The target is a bacterial MoaD/ThiS family protein.

Target sequence: MLTVRLTPHLKRFFPVPDEVQVDATTLPEMVQRLDDLWPGLGFYVVDERGALRENVAIWVDGTRLLDRSRFGEPVRDGAVVHVMQALSGG

Starting nanobody, numbered sequentially along the chain: QVQLQESGGGLVQAGGSLRLSCAASGTTVSTYVVGWYRQAPGKERELVAGIFPNGPGDYADSVKGRFTISRDNAKNTVYLQMNSLKPEDTAVYYCAVFRRRSGYGFSYNVYWGQGTQVTVSS

In silico complex, binder last:
Amino acid sequence: MLTVRLTPHLKRFFPVPDEVQVDATTLPEMVQRLDDLWPGLGFYVVDERGALRENVAIWVDGTRLLDRSRFGEPVRDGAVVHVMQALSGG
Amino acid sequence: QVQLQESGGGLVQAGGSLRLSCAASGTTVSTYVVGWYRQAPGKERELVAGIFPNGPGDYADSVKGRFTISRDNAKNTVYLQMNSLKPEDTAVYYCAVFRRRSGYGFSYNVYWGQGTQVTVSS
């Protein structure tokens, strides 16, 4: 079970809460669960190949995911995940 | 079989308008994300606009305010209205349907059209 905090920017397109509990063990599975709840949201996070979009940053328990090739690795149960858009005009 | 057919491209003077169409068969455009991409010579294909199943469209900064993506579910067709066209909009425009792939994780089967040429002269 992950605690997911989504950028307020997504509220322009989806009726998302500030925080949601997600039953997932990896970040791609987390994205699948979010897309199940809000169809289309997964497109905001991953690109056409299923890779994390360059303008999206993810923090797991306060540590930024710097090596994007590790996007598919397991995350601990109870982790807090922040999904944020990279800073660039807005 | 999913098939996408773009139409509506052509030659237009700067400041002009075009409306691109993406007619789909073998799938429905109402349940998936549909995107418009473009590729100029020597450049990588880039996302121009996308429309979500239940939401409005979103746009690249370079076209925001000039382009509008829309969907007609009865005709199973997605449109890109392009206004105030500039020479830098010259490219082949492709539509794409993003269908979720089954299995663990999150990924897409992406279906592309053949493309339609848009040329904007000064």

All structures and outcomes here are computed predictions, not laboratory measurements.

## Round 1: positions 53 and 106

The starting design is the first baseline, and the changes are P to F at position 53 and F to Y at position 106. The binder's P53, in CDR2, rests on target P39, while its F106, in CDR3, lies against target V31, Q32, D35, G42 and V46.

The pair is predicted to strongly disfavor binding and is dropped. The variant has no reliable placement on the target. A bulky ring at 53 or an added hydroxyl at 106 could crowd the interface, but their effects cannot be separated.

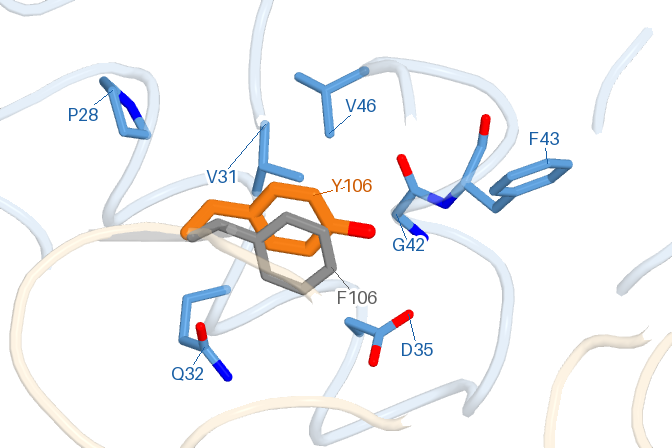
F to Y at position 106 near target V31, Q32, D35, G42 and V46, with the old side chain gray, the new one orange and target residues blue. Each close-up shows one of several predicted models, with close polar atoms joined by dashes; a bond that most other predictions lack is treated as absent in the text.

## Round 2: position 98

The change is F to H at position 98 in CDR3, where the phenyl ring contacts target F43 and E48.

The predicted effect is favorable, and H98 enters the baseline. It keeps both partners, and the binder's Y108 now reaches E48 too. Histidine probably suits this mixed site because it offers a flat ring to F43 and a more polar edge to the acidic E48.

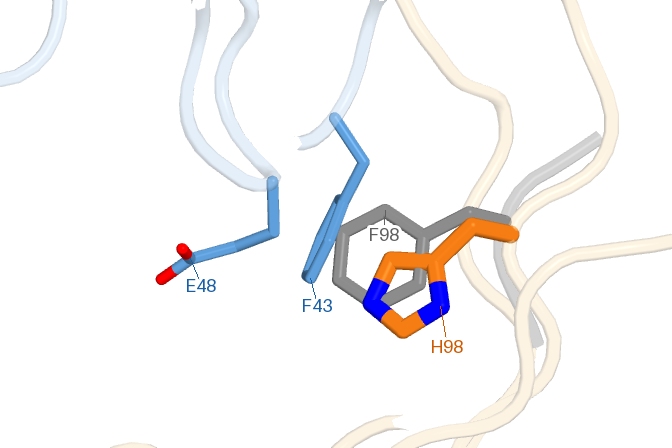
F to H at position 98, beside target F43 and E48.

## Round 3: positions 33 and 53

This round combines V to W at position 33 with P to W at position 53. V33, in CDR1, sits against target G40 and F43, and P53 meets the adjacent target P39.

Predicted binding suffers severely, so the baseline stays. No dependable bound arrangement emerges. Two large indoles may be too much for this short stretch of the target, though either alone might be responsible.

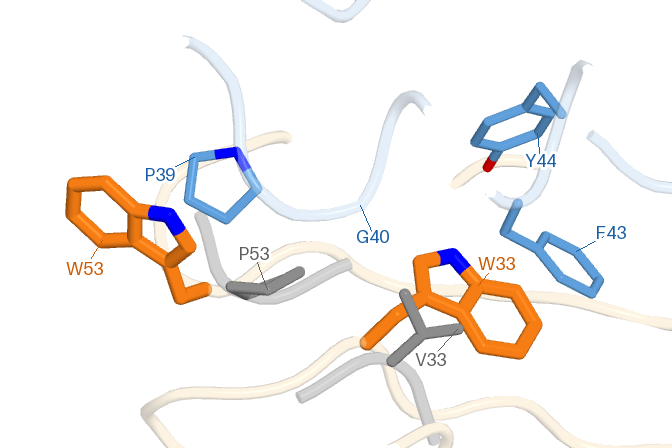
V to W at position 33 and P to W at position 53, with target P39, G40, F43 and Y44.

## Round 4: position 108

The change is Y to L at position 108 in CDR3. The tyrosine hydrogen bonds to the backbone of target F43 and lies against F43 and E48.

With leucine in the sequence, affinity is expected to be much lower, and Y108 stays. The complex can no longer be modelled with confidence. Leucine removes both the ring and the hydroxyl, and its shorter, branched shape probably cannot cover the same surface. This round alone does not say which loss matters more.

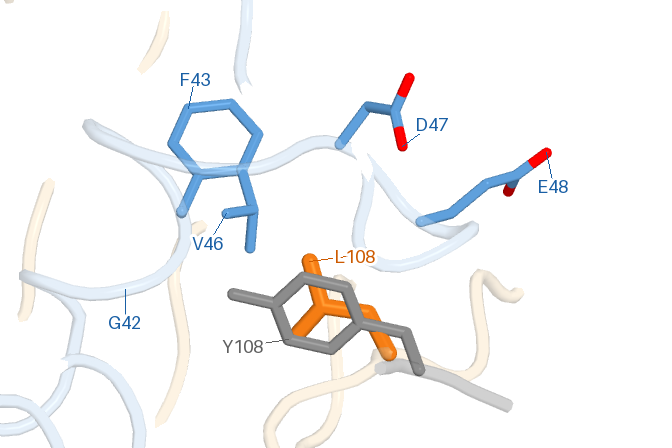
Y to L at position 108, among target G42, F43, V46, D47 and E48.

## Round 5: positions 56 and 104

The changes are P to A at position 56 and Y to P at position 104. P56, in CDR2, leans on target F13, while Y104, in CDR3, has no consistent partner on the target.

The modelled interface is plausibly more stable, and both changes are carried forward. A56 only grazes F13, and P104 brushes target Q32. Elsewhere, the binder's F52 gains contact with target Y44, and its D58 forms a hydrogen bond to the same residue. Removing one proline and adding another may let the loops settle differently, but neither change can be credited alone.

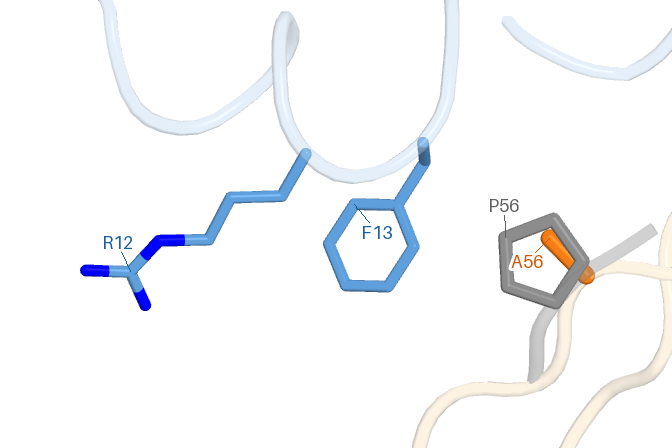
P to A at position 56, near target R12 and F13.

## Round 6: position 110

The change is V to L at position 110, a CDR3 residue that touches target E48.

According to the prediction, the variant binds worse than the baseline, so V110 is retained. Leucine still meets E48, and the contacts do not explain the loss. Valine's compact, beta-branched shape may simply suit this stretch of the binder better.

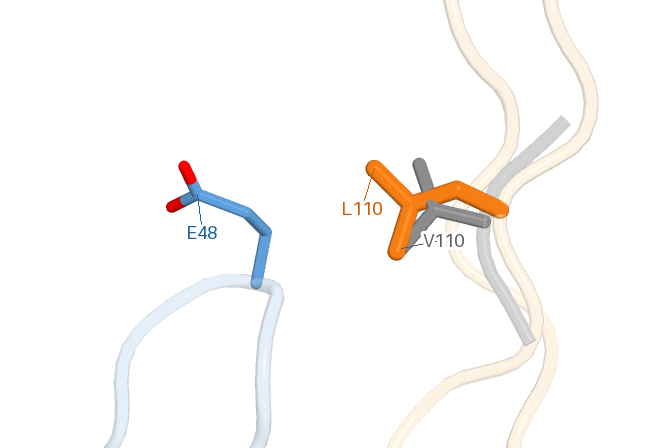
V to L at position 110, next to target E48.

## Round 7: positions 52 and 106

This round pairs F to S at position 52 with F to Q at position 106. F52, in CDR2, covers target F14, G40, F43 and Y44. F106 fills the site formed by target V31, Q32, D35, G42 and V46.

Together the changes heavily disfavor binding in the prediction, and neither is kept. The binder's position on the target becomes uncertain. Replacing both rings with polar side chains probably gives up much of the buried nonpolar surface, although the share due to each is unknown.

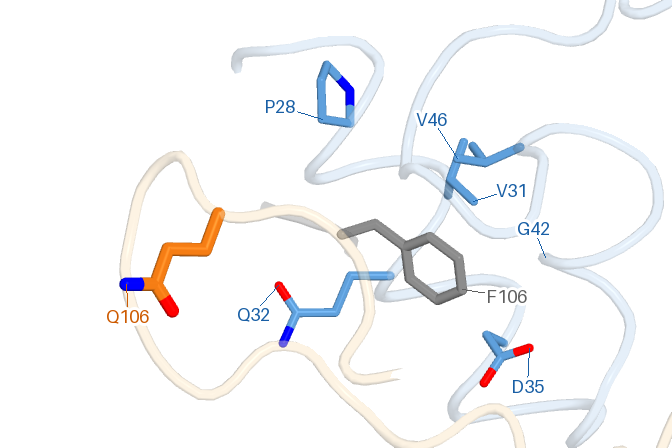
F to Q at position 106, with the variant laid onto the earlier design's pose near target P28, V31, Q32, D35, G42 and V46.

## Round 8: position 58

The change is D to M at position 58 in CDR2. The aspartate touches target F13 and hydrogen bonds to target Y44.

The computed effect is strongly favorable, and M58 joins the baseline. Methionine nestles against F13, F43 and Y44. The binder's A56 also closes in on F13, while its F52 lets go of Y44. A flexible, nonpolar chain likely fits this aromatic cluster better than a carboxylate, which is costly to strip of water even when it gains a hydrogen bond.

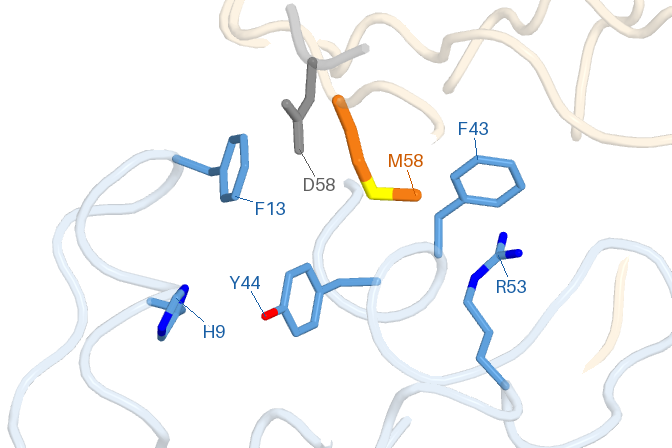
D to M at position 58, with target H9, F13, F43, Y44 and R53.

## Round 9: position 103

The change is G to H at position 103, a CDR3 residue that only skims target Q32.

Predicted binding is essentially unaffected, and the baseline keeps glycine. Histidine's contact with Q32 is just as faint. The position seems to lie at the rim, where an added side chain finds room but little to hold.

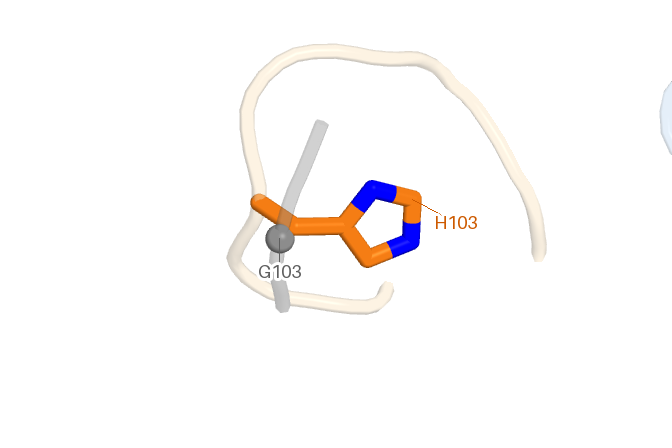
G to H at position 103, with no target residue close enough to be drawn.

## Round 10: position 98

The change is H to S at position 98, where the imidazole lies against target F43 and E48.

Once serine is in place, the expected affinity is lower, so H98 remains. Serine scarcely reaches either partner. The binder's framework Y37 gains a hydrogen bond to E48, but its V33 loses target G40. Taken with round 2, this suggests that polarity alone is insufficient and that the site also needs a ring's bulk.

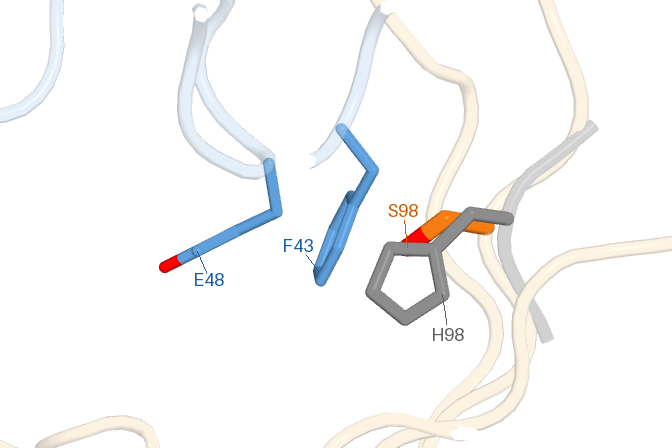
H to S at position 98, beside target F43 and E48.

## Round 11: position 105

The change is G to Y at position 105 in CDR3, where glycine makes glancing contact with target P28 and Q32.

The predicted interface is about as stable as before, and the change is not adopted. The tyrosine does settle against P28, but this peripheral contact may be too exposed to add much.

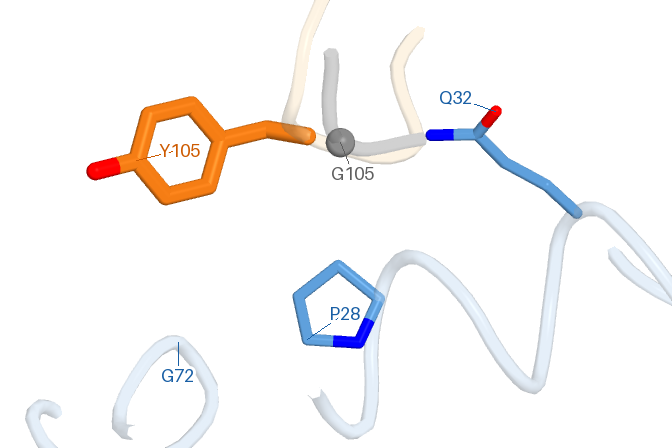
G to Y at position 105, near target P28, Q32 and G72.

## Round 12: positions 52 and 53

The changes are F to Y at position 52 and P to I at position 53. F52 currently contacts target F13, F14, G40 and F43, and P53 rests on target P39.

The prediction has this variant binding worse than the baseline, and it is set aside. Both new residues keep the old partners, but the binder's M58 loses target Y44. A hydroxyl in a nonpolar site, or the loss of proline's backbone constraint, could shift CDR2. The round cannot distinguish these explanations.

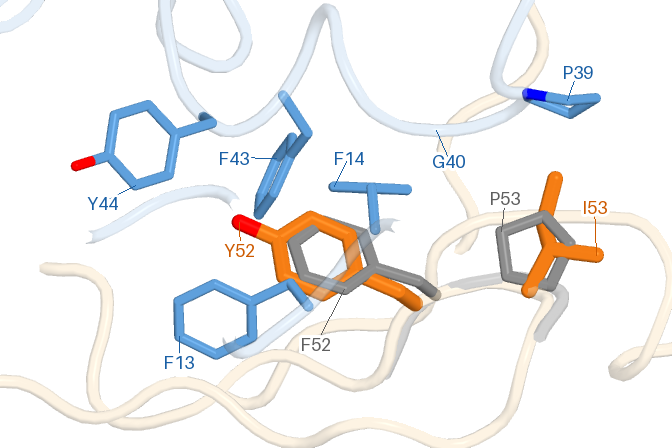
F to Y at position 52 and P to I at position 53, with target F13, F14, P39, G40, F43 and Y44.

## Round 13: position 108

The change is Y to F at position 108. The tyrosine contacts target F43 and E48 and hydrogen bonds to the F43 backbone.

The change has a roughly neutral influence on predicted binding, and the baseline keeps Y108. Phenylalanine lacks the hydrogen bond but lies along target F43, D47 and E48, while the binder's M58 slips off target Y44. Set beside the leucine of round 4, this points to the aromatic ring as the important feature and the hydroxyl as dispensable.

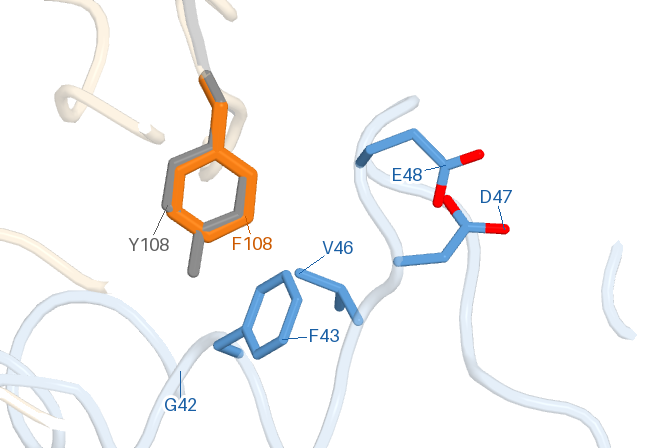
Y to F at position 108, among target G42, F43, V46, D47 and E48.

## Round 14: position 33

The change is V to Y at position 33, where valine fits against target G40 and F43.

The predicted effect is strongly unfavorable, and V33 stays. No trustworthy bound structure results. Because glycine has no side chain, the binder can approach the target backbone closely here, probably leaving no room for a large ring. The same crowding could apply to the tryptophan in round 3.

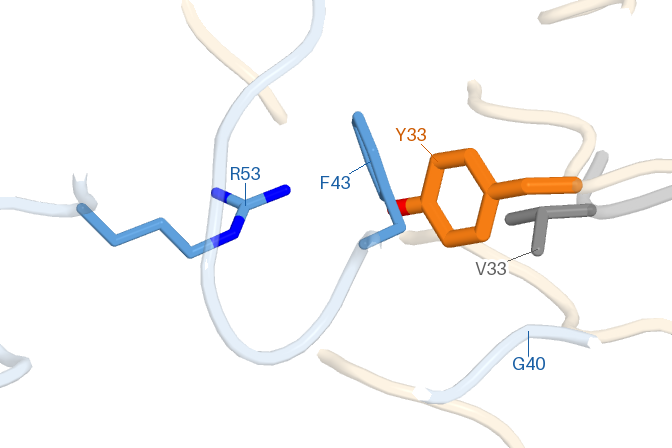
V to Y at position 33, near target G40, F43 and R53.

## Round 15: positions 52 and 56

This round makes F to L at position 52 and A to M at position 56. F52 spans target F13, F14, G40 and F43, and A56 touches F13.

Modelled binding suffers, and both changes are discarded. M56 still meets F13, but L52 contacts only target F14 and Y44. The binder's V33 also loses target G40, and its F106 loses target P28. Leucine may fill the aromatic site less well than phenylalanine, though methionine could share responsibility.

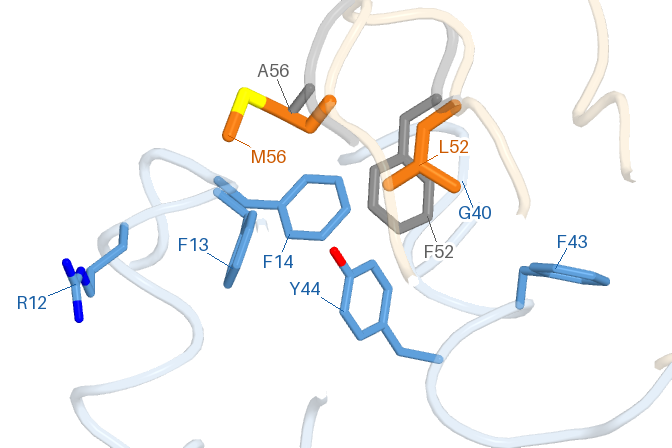
F to L at position 52 and A to M at position 56, with target R12, F13, F14, G40, F43 and Y44.

## Round 16: position 56

The change is A to V at position 56, where the alanine methyl group sits on target F13.

With valine present, predicted affinity is about unchanged, and A56 is retained. Valine touches the same residue and finds no new partner, which suggests there is room for a little more bulk but no reward for it.

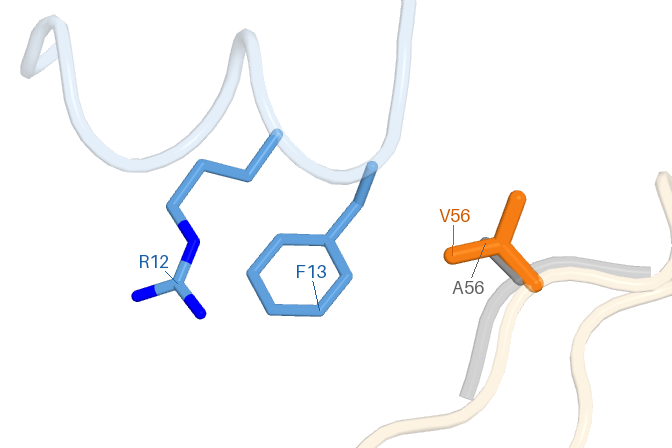
A to V at position 56, near target R12 and F13.

## Round 17: positions 33 and 56

The changes are V to I at position 33 and A to N at position 56. V33 contacts target G40 and F43, and A56 contacts target F13.

The computed interface is plausibly much less stable, so the baseline stands. N56 keeps F13 and I33 keeps F43, but the contact with G40 disappears. The binder's F52 trades target F13 and F14 for Y44, and its P53 leaves target P39. A new hydrogen bond from the binder's G103 backbone to target Q32 does not compensate. Extra bulk at 33 may displace CDR2, in keeping with round 14, but asparagine's role is not isolated.

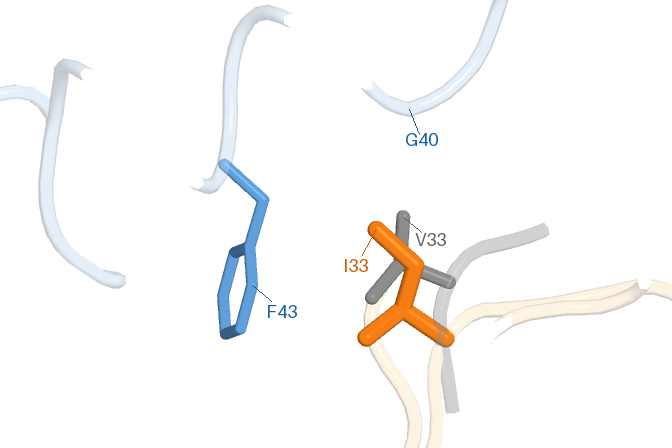
V to I at position 33, beside target G40 and F43.

## Round 18: position 56

The change is A to S at position 56, again replacing the methyl group that touches target F13.

According to the prediction, the variant binds much like the baseline, which keeps alanine. Serine holds the contact and adds a hydrogen bond to the F13 backbone. That bond may do little more than replace one made with water.

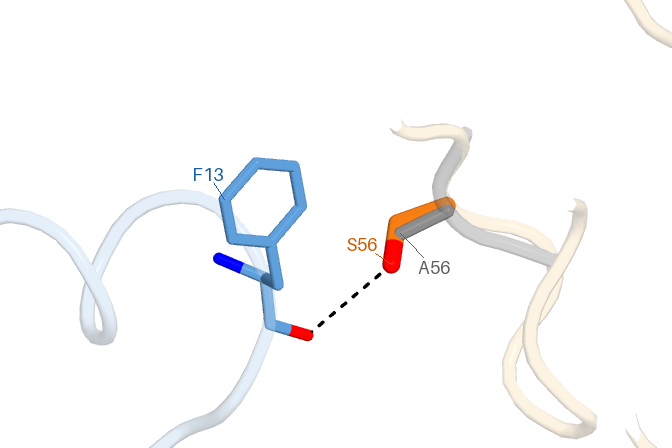
A to S at position 56, next to target F13.

## What the target wants

The best design is the baseline reached in round 8. It carries A56, M58, H98 and P104, has a confidently modelled interface, and is predicted to bind far better than the start.

Final sequence: QVQLQESGGGLVQAGGSLRLSCAASGTTVSTYVVGWYRQAPGKERELVAGIFPNGAGMYADSVKGRFTISRDNAKNTVYLQMNSLKPEDTAVYYCAVHRRRSGPGFSYNVYWGQGTQVTVSS

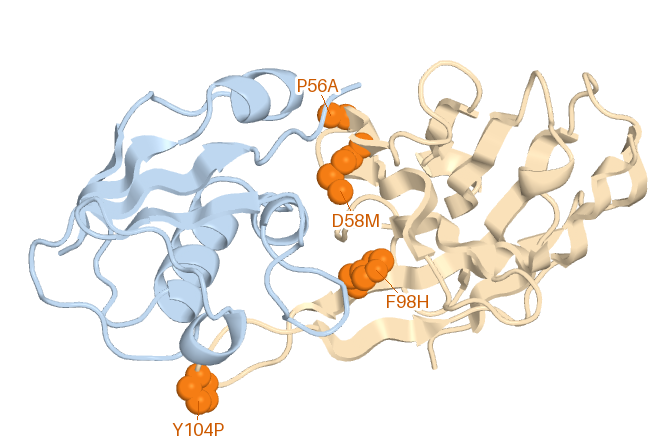
The whole final complex, with the target pale blue, the binder pale orange and the side chains that differ from the start as orange spheres.

The predictions favor a close, largely nonpolar fit around target F43 and its neighbors F13, F14 and Y44. On the binder, that means methionine over aspartate at 58, the clearest single gain, and a compact valine at 33 against target G40. Where the target's aromatic surface meets its acidic E48, they favor histidine at 98, tyrosine or phenylalanine at 108, and valine over leucine at 110.

The binder's F52, P53 and F106 are best preserved, although the evidence comes only from paired changes. Its R100 forms salt bridges with target D35 and D36, and its L47 touches target F43, but neither is tested. Position 56 accepts alanine, valine or serine about equally, and the larger residues tried at 103 and 105 bring no clear gain.

The predictions argue against enlarging position 33, removing the ring at 98 or 108, and returning aspartate to 58. An added hydrogen bond or rim contact is not by itself a sign of improvement, and the modelled fit around F43 appears to matter more.